How does a small helical protein grip a surface where greasy and charged side chains lie side by side? Covering the greasy ones releases water, but covering a charge is costly unless it finds a partner. That is the problem posed by this site on a DUF2493 domain-containing protein from Siminovitchvirus, where helices bearing isoleucines, leucines and charged residues adjoin loops carrying lysines.

The target sequence is: MRVLCTGSRDFKNVDMVIDALLELPADSVIIHGGAKGLDKIVDIIARQLGFEVEEYKAEWKGDKREGLYRNSQMLHEGKPEYGLGFRSKLNSKGTNDMLMKMGQAGIPHKIYNDF

The 94-residue minibinder starts as: MSPERRRGIEEAIYVKRELEVAKNAYDEWEEYAEEAREKAEESGNEEDEEIFRDRLEVLEQAQEAYERAKRKYKRAIRDLGLEDDDVDLEELLQ

Folding the sequences together gives this model.
């Protein structure tokens, strides 16, 4: 199952990520944006669990539009079948944009709230 | 075997896997934080120091996850009337 993971740069709850990934089929492919925070936690844990990982990095730091372009790339090229959203207390435009795009594409997703 | 005991064994199996993942995550983030510490010491710049501090925060969360998983597993094994040994839980289900 192709699973897109999205979450804020300030997300740090390792337990939630472990629990979420352990529920996935063993042959899943994990797709993430290569950012700090959630994406890095997912990258490490998914690889330890033996998942295939596909990373879609934004081209340069500091351009907020690059994060949105990267989100579109994950959707259209990554072809996710399912999504996992990880939220902290701080609102995240990138995470909200990714969840909105998945919803508009009819991709089912689950949201984990660390607040 | 009673349904209650079967459910207890199944829970212990799940928690044992959770413990293994949490331990591996903790070990990995320990190395990851050490890498950042060495780089910050070498460069002396603030950007590398911030990366190190960020990785320490995640390492603390990974340590807490590992300690919590250890307590869960110890409780699950005790509830089954077993010692905290290398028990083959899968064999018990059969």
């Amino acid at each position: 199952m192709r699973v897109l993971c999205t979450g804020s740069r300030d997300f740090k709850n390792v337990d939630m990520v472990i629990d979420a990934l352990l529920e996935l089929p063993a042959d899943s492919v994990i797709i993430h944006g290569g950012a700090k925070g959630l994406d890095k936690i997912v990258d490490i844990i998914a690889r330890q669990l033996g998942f295939e990982v596909e990373e879609y990095k934004a081209e340069w730091k500091g351009d907020k539009r690059e994060g949105l372009y990267r989100n579109s790339q994950m959707l259209h090229e990554g072809k996710p079948e399912y999504g996992l959203g990880f939220r902290s207390k701080l609102n995240s435009k990138g995470t909200n944009d990714m969840l909105m795009k998945m919803g508009q594409a009819g991709i089912p997703h689950k949201i984990y709230n660390d607040f | 075997m009673s349904p209650e005991r079967r459910r207890g064994i199944e829970e212990a199996i799940y928690v044992k896997r959770e413990l293994e993942v949490a331990k591996n995550a903790y070990d990995e983030w320990e190395e990851y934080a050490e890498e950042a510490r060495e780089k910050a010491e070498e460069s002396g710049n603030e950007e590398d120091e911030e990366i190190f501090r960020d990785r320490l925060e995640v390492l603390e969360q990974a340590q807490e996850a590992y300690e919590r998983a250890k307590r869960k597993y110890k409780r699950a094994i005790r509830d089954l009337g077993l010692e905290d040994d290398d028990v083959d839980l899968e064999e018990l289900l059969q």

All structures and effects here are computed by prediction, and real binding may differ. Each candidate is compared with the parent sequence, the best design up to that point.

What does Y32M/Q61L, one substitution in each of the binder's first two helices, do? It is predicted to weaken binding. Tyr32 hydrogen-bonds to target Lys40 and lies against Ile44, while Gln61 touches target Lys12. With both replaced, the model cannot place the binder reliably. Losing polar groups beside lysines may matter, but the two effects cannot be separated.

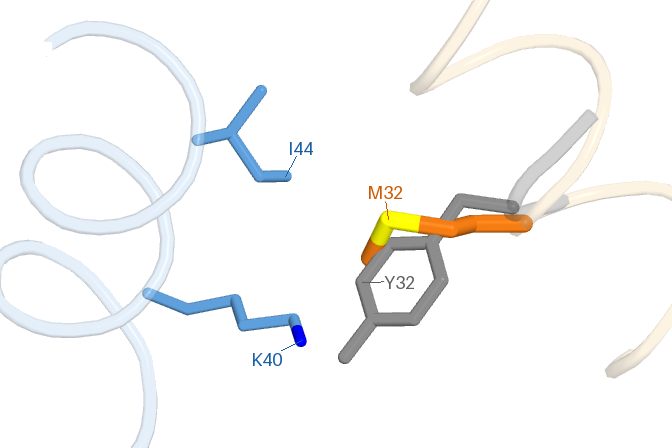
Y32M near target Lys40 and Ile44, with the old side chain gray, the new one orange and target residues blue. Dashes in these pictures mark polar contacts in a single prediction; the text counts only contacts that most of the models share.

How does R17W, in the first helix, fare? It is predicted to be strongly deleterious. Arg17 only grazes target Leu22 and Leu49, yet tryptophan leaves no dependable complex. So light a contact does not explain the loss, though a rigid ring may not fit here.

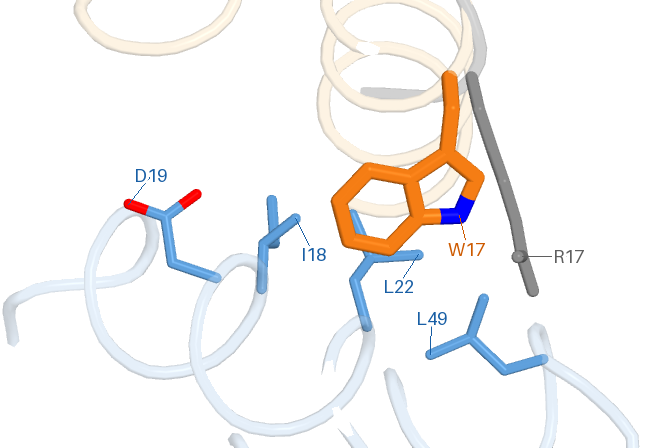
R17W laid onto the parent's pose, near target Ile18, Asp19, Leu22 and Leu49.

What about E28D/D54F/A62M? This candidate is more likely to bind, by the model, and becomes the parent sequence. Asp28 keeps the contact with target Ile44 and adds a hydrogen bond to Gln48. Phe54 rests on target Asp10, Lys12 and Gly37, where aspartate only brushed Lys12. Met62, like alanine, touches target Val14. This result alone cannot assign the credit.

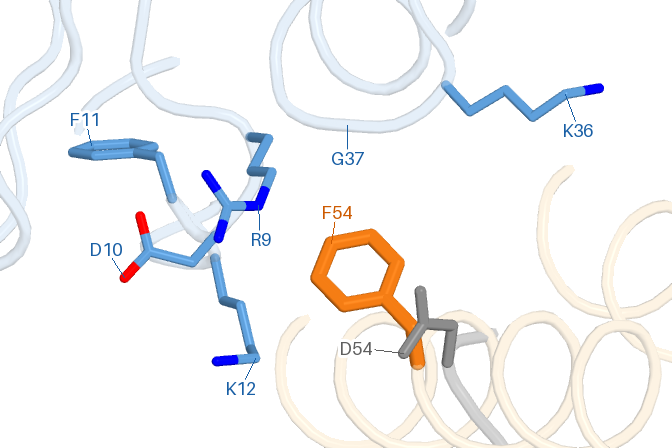
D54F beside target Asp10, Lys12 and Gly37.

How does the first helix respond to V21T/D28E/W29L? The model finds this candidate less likely to bind. Thr21 adds a hydrogen bond to the backbone of target Gln48, and Glu28 keeps aspartate's contacts. But where Trp29 covers target Lys40, Ile41 and Ile44, leucine reaches only Ile44. That lost coverage is a plausible cause.

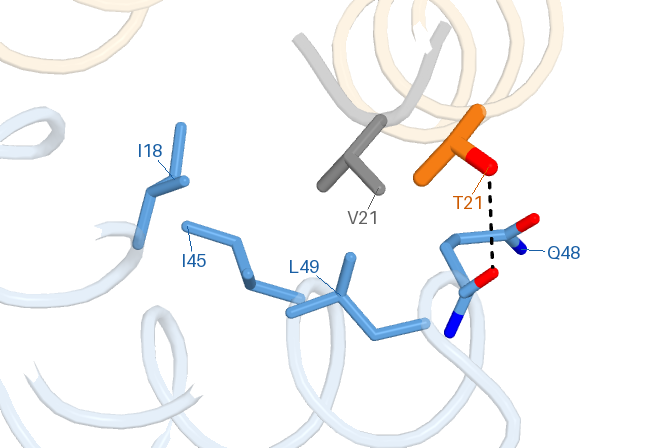
V21T beside target Ile18, Ile45, Gln48 and Leu49.

What follows from R68Q, in the second helix? Binding is predicted to weaken sharply. Arg68 forms a salt bridge with target Asp15, and with glutamine no convincing arrangement emerges. Since glutamine is polar but uncharged, the charge is probably what counts.

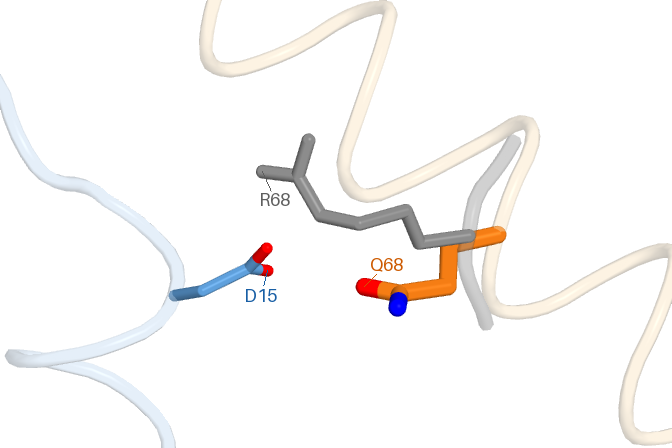
R68Q beside target Asp15.

And D28E/F54D, which restores two starting residues? It is predicted to be beneficial and is carried forward. Glu28 keeps the contacts with target Ile44 and Gln48, while Asp54 trades the ring's packing for a salt bridge to target Lys12, which may suit that charged loop better. Only A62M now distinguishes the parent sequence from the start, so methionine earns the gain over the starting design.

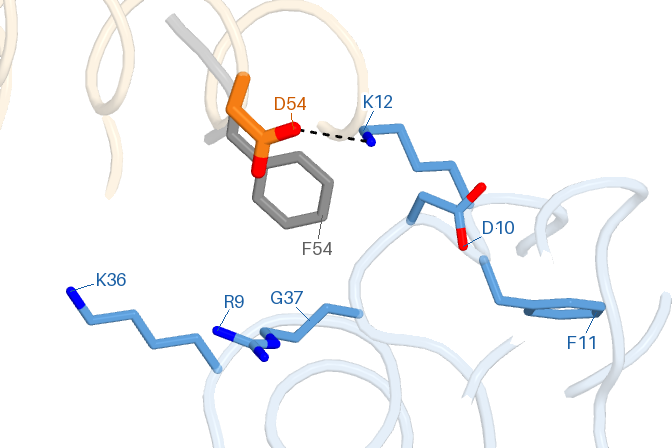
F54D beside target Asp10, Lys12 and Gly37.

Where does E57I/Q61H, in the second helix, lead? It is predicted to be deleterious. Both positions still touch target Lys12, but His61 lacks glutamine's contact with target Val14, and Ile57 removes a negative charge beside the lysine. Either could contribute.

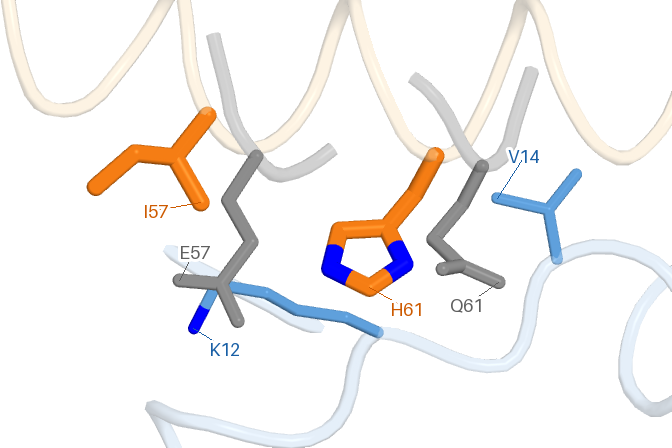
E57I/Q61H beside target Lys12 and Val14.

What is the effect of V21M/I51D? The pair is predicted to strengthen binding, and both substitutions stay. Val21 touches target Leu49, whereas the longer methionine also reaches Ile18 and Gln48. Asp51 forms a salt bridge with target Lys36, which isoleucine scarcely meets. Elsewhere, binder Glu28 gains a salt bridge to target Arg47, although binder Arg55 now sits near the like-charged Lys36. Added packing and charge pairing may both help.

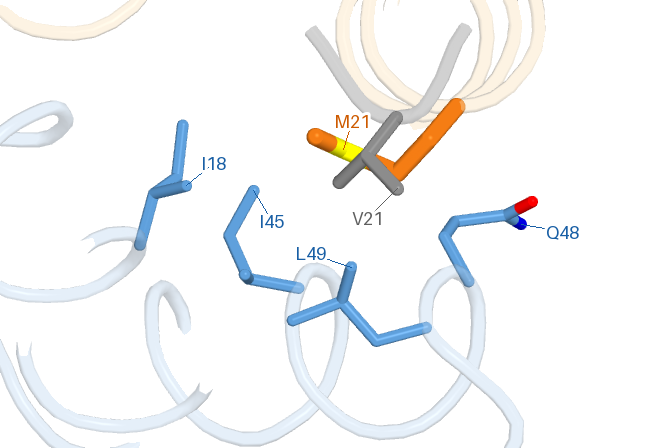
V21M beside target Ile18, Ile45, Gln48 and Leu49.

What happens with M62A on this parent sequence? The binder becomes far less likely to bind, by the model. Met62 now lies against target Val14 and Ile45, and alanine yields no trustworthy complex. A methyl group is presumably too short to fill that hydrophobic space.

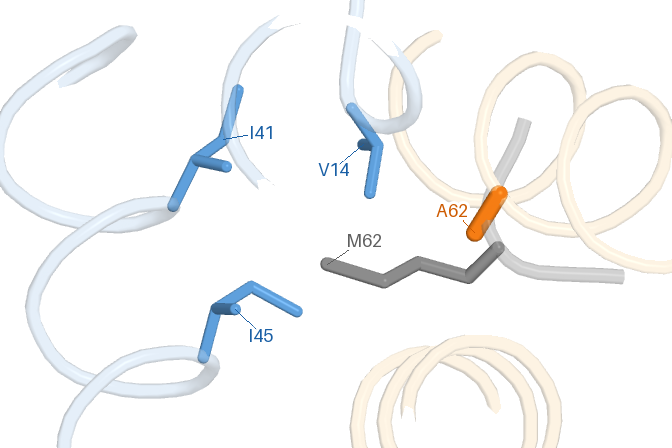
M62A beside target Val14, Ile41 and Ile45.

How about the charge reversal E28K? It is predicted to weaken binding greatly. Glu28 leans on target Ile44, pairs with Arg47 and hydrogen-bonds to Gln48. With lysine the placement becomes uncertain, probably because a positive charge now faces the arginine.

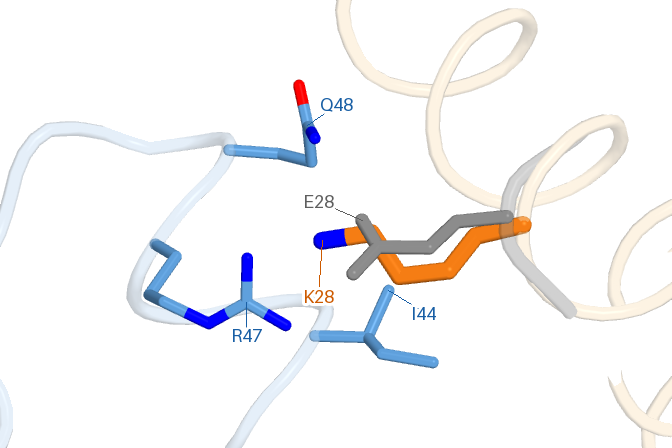
E28K laid onto the parent's pose, near target Ile44, Arg47 and Gln48.

What does Q61S bring to the second helix? It is predicted to be beneficial and joins the parent sequence. Serine keeps glutamine's contact with target Val14 and adds hydrogen bonds to the backbone of Lys12 and Val14. Binder Arg68 also gains a salt bridge to target Asp19. The short side chain may let the helix settle closer while its hydroxyl engages the main chain.

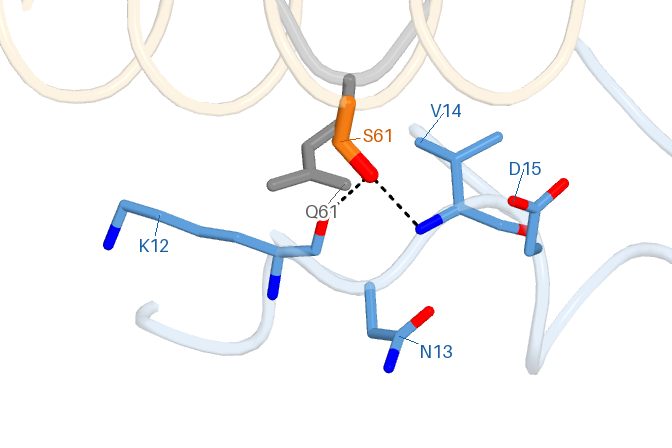
Q61S beside target Lys12, Asn13, Val14 and Asp15.

How does E28A/D51I/M62A compare? Its predicted effect is strongly deleterious. It removes the acids that pair with target Arg47 and Lys36, along with the methionine against Val14 and Ile45, and the model finds no reliable fit. M62A alone already has a large predicted cost, so this says little about either acid.

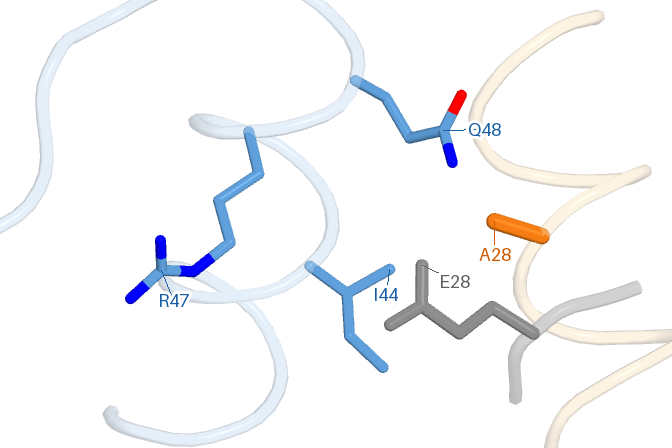
E28A beside target Ile44, Arg47 and Gln48.

And D51Q/R68Y, both in the second helix? By the model, this candidate is much less likely to bind. Neutral side chains replace the partners of target Lys36, Asp15 and Asp19, and no well-defined complex results. This agrees with R68Q, although the share due to Gln51 is unknown.

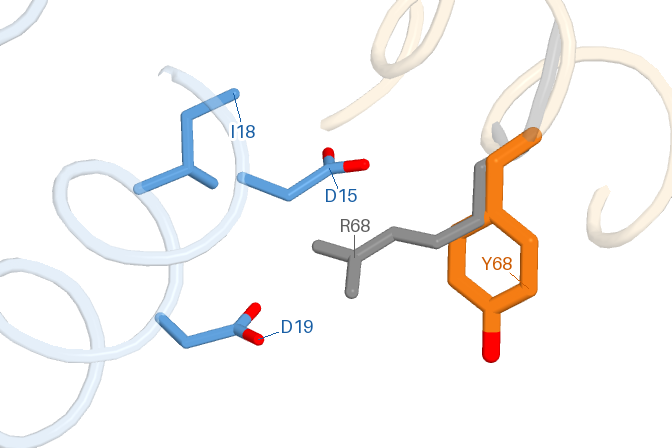
R68Y laid onto the parent's pose, near target Asp15, Ile18 and Asp19.

What do the aromatic rings of M21W/R55Y do? They are predicted to weaken binding considerably. Trp21 keeps methionine's contacts with target Gln48 and Leu49 and adds Leu22. Tyr55 removes the positive charge near target Lys36 and rests on Lys40. These contacts look favorable and do not explain the outcome.

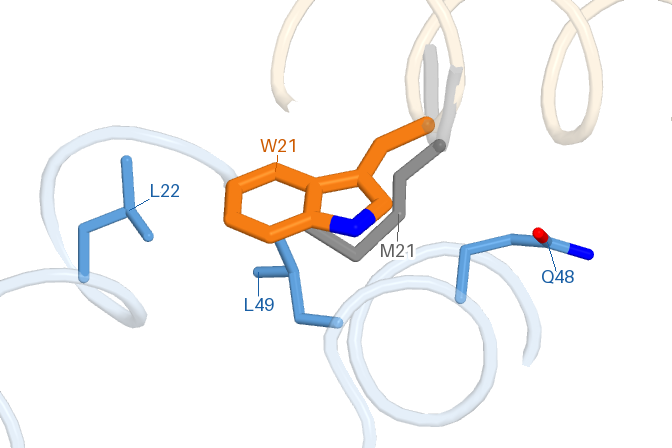
M21W beside target Leu22, Gln48 and Leu49.

How does V15A/V58I turn out? It is predicted to be neutral, and the parent sequence stands. Binder position 15 has no lasting target contact with either residue. Ile58 touches target Lys12 and Ile41 just as valine does, so the extra carbon appears to add little.

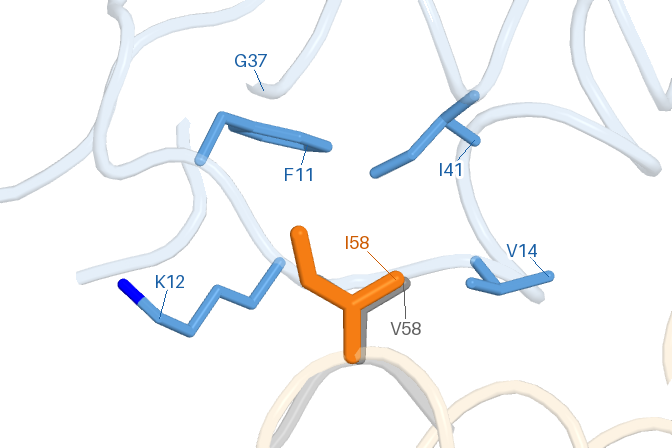
V58I beside target Lys12 and Ile41.

What of M62L, which swaps one hydrophobic side chain for another? A weakening of binding is predicted. Leucine keeps target Val14 but loses Ile45, and binder Ser61 loses its hydrogen bonds to the target backbone. As with alanine, reach seems to be lacking, and branching may also disturb the neighboring serine.

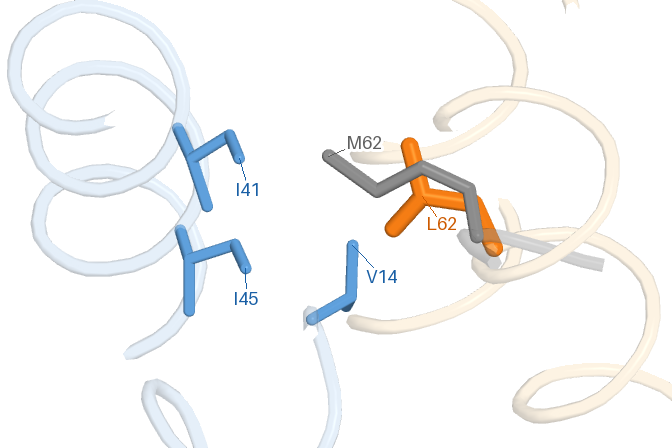
M62L beside target Val14, Ile41 and Ile45.

The best design overall carries V21M/I51D/Q61S/A62M. It has a confidently modelled interface and is predicted to be far more likely to bind than the start.

Its sequence is: MSPERRRGIEEAIYVKRELEMAKNAYDEWEEYAEEAREKAEESGNEEDEEDFRDRLEVLESMQEAYERAKRKYKRAIRDLGLEDDDVDLEELLQ

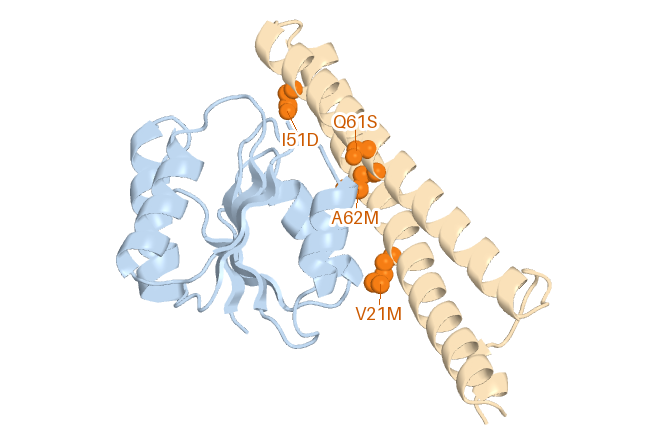
The final complex, with the target pale blue, the binder pale orange and side chains that differ from the start as orange spheres.

So what does this target want? The predictions favor a hydrophobic center with matched charges around it. The clearest preferences in the binder are a long, unbranched methionine at 62 against target Val14 and Ile45, a small serine at 61 bonding to the target backbone, arginine at 68 facing target Asp15 and Asp19, and an acid at 28 near target Arg47 and Gln48.

With support only from combined substitutions, they also favor Met21 against target Leu49, Trp29 over target Lys40, Ile41 and Ile44, Tyr32 beside target Lys40, and acids at 51, 54 and 57 facing target Lys36 and Lys12. Valine and isoleucine appear to serve equally at 58.

The predictions argue against shortening residue 62, neutralizing 68, putting a positive charge at 28, and adding aromatic bulk at 17 or at 21 and 55 together. Here, touching more of the target does not by itself improve predicted binding.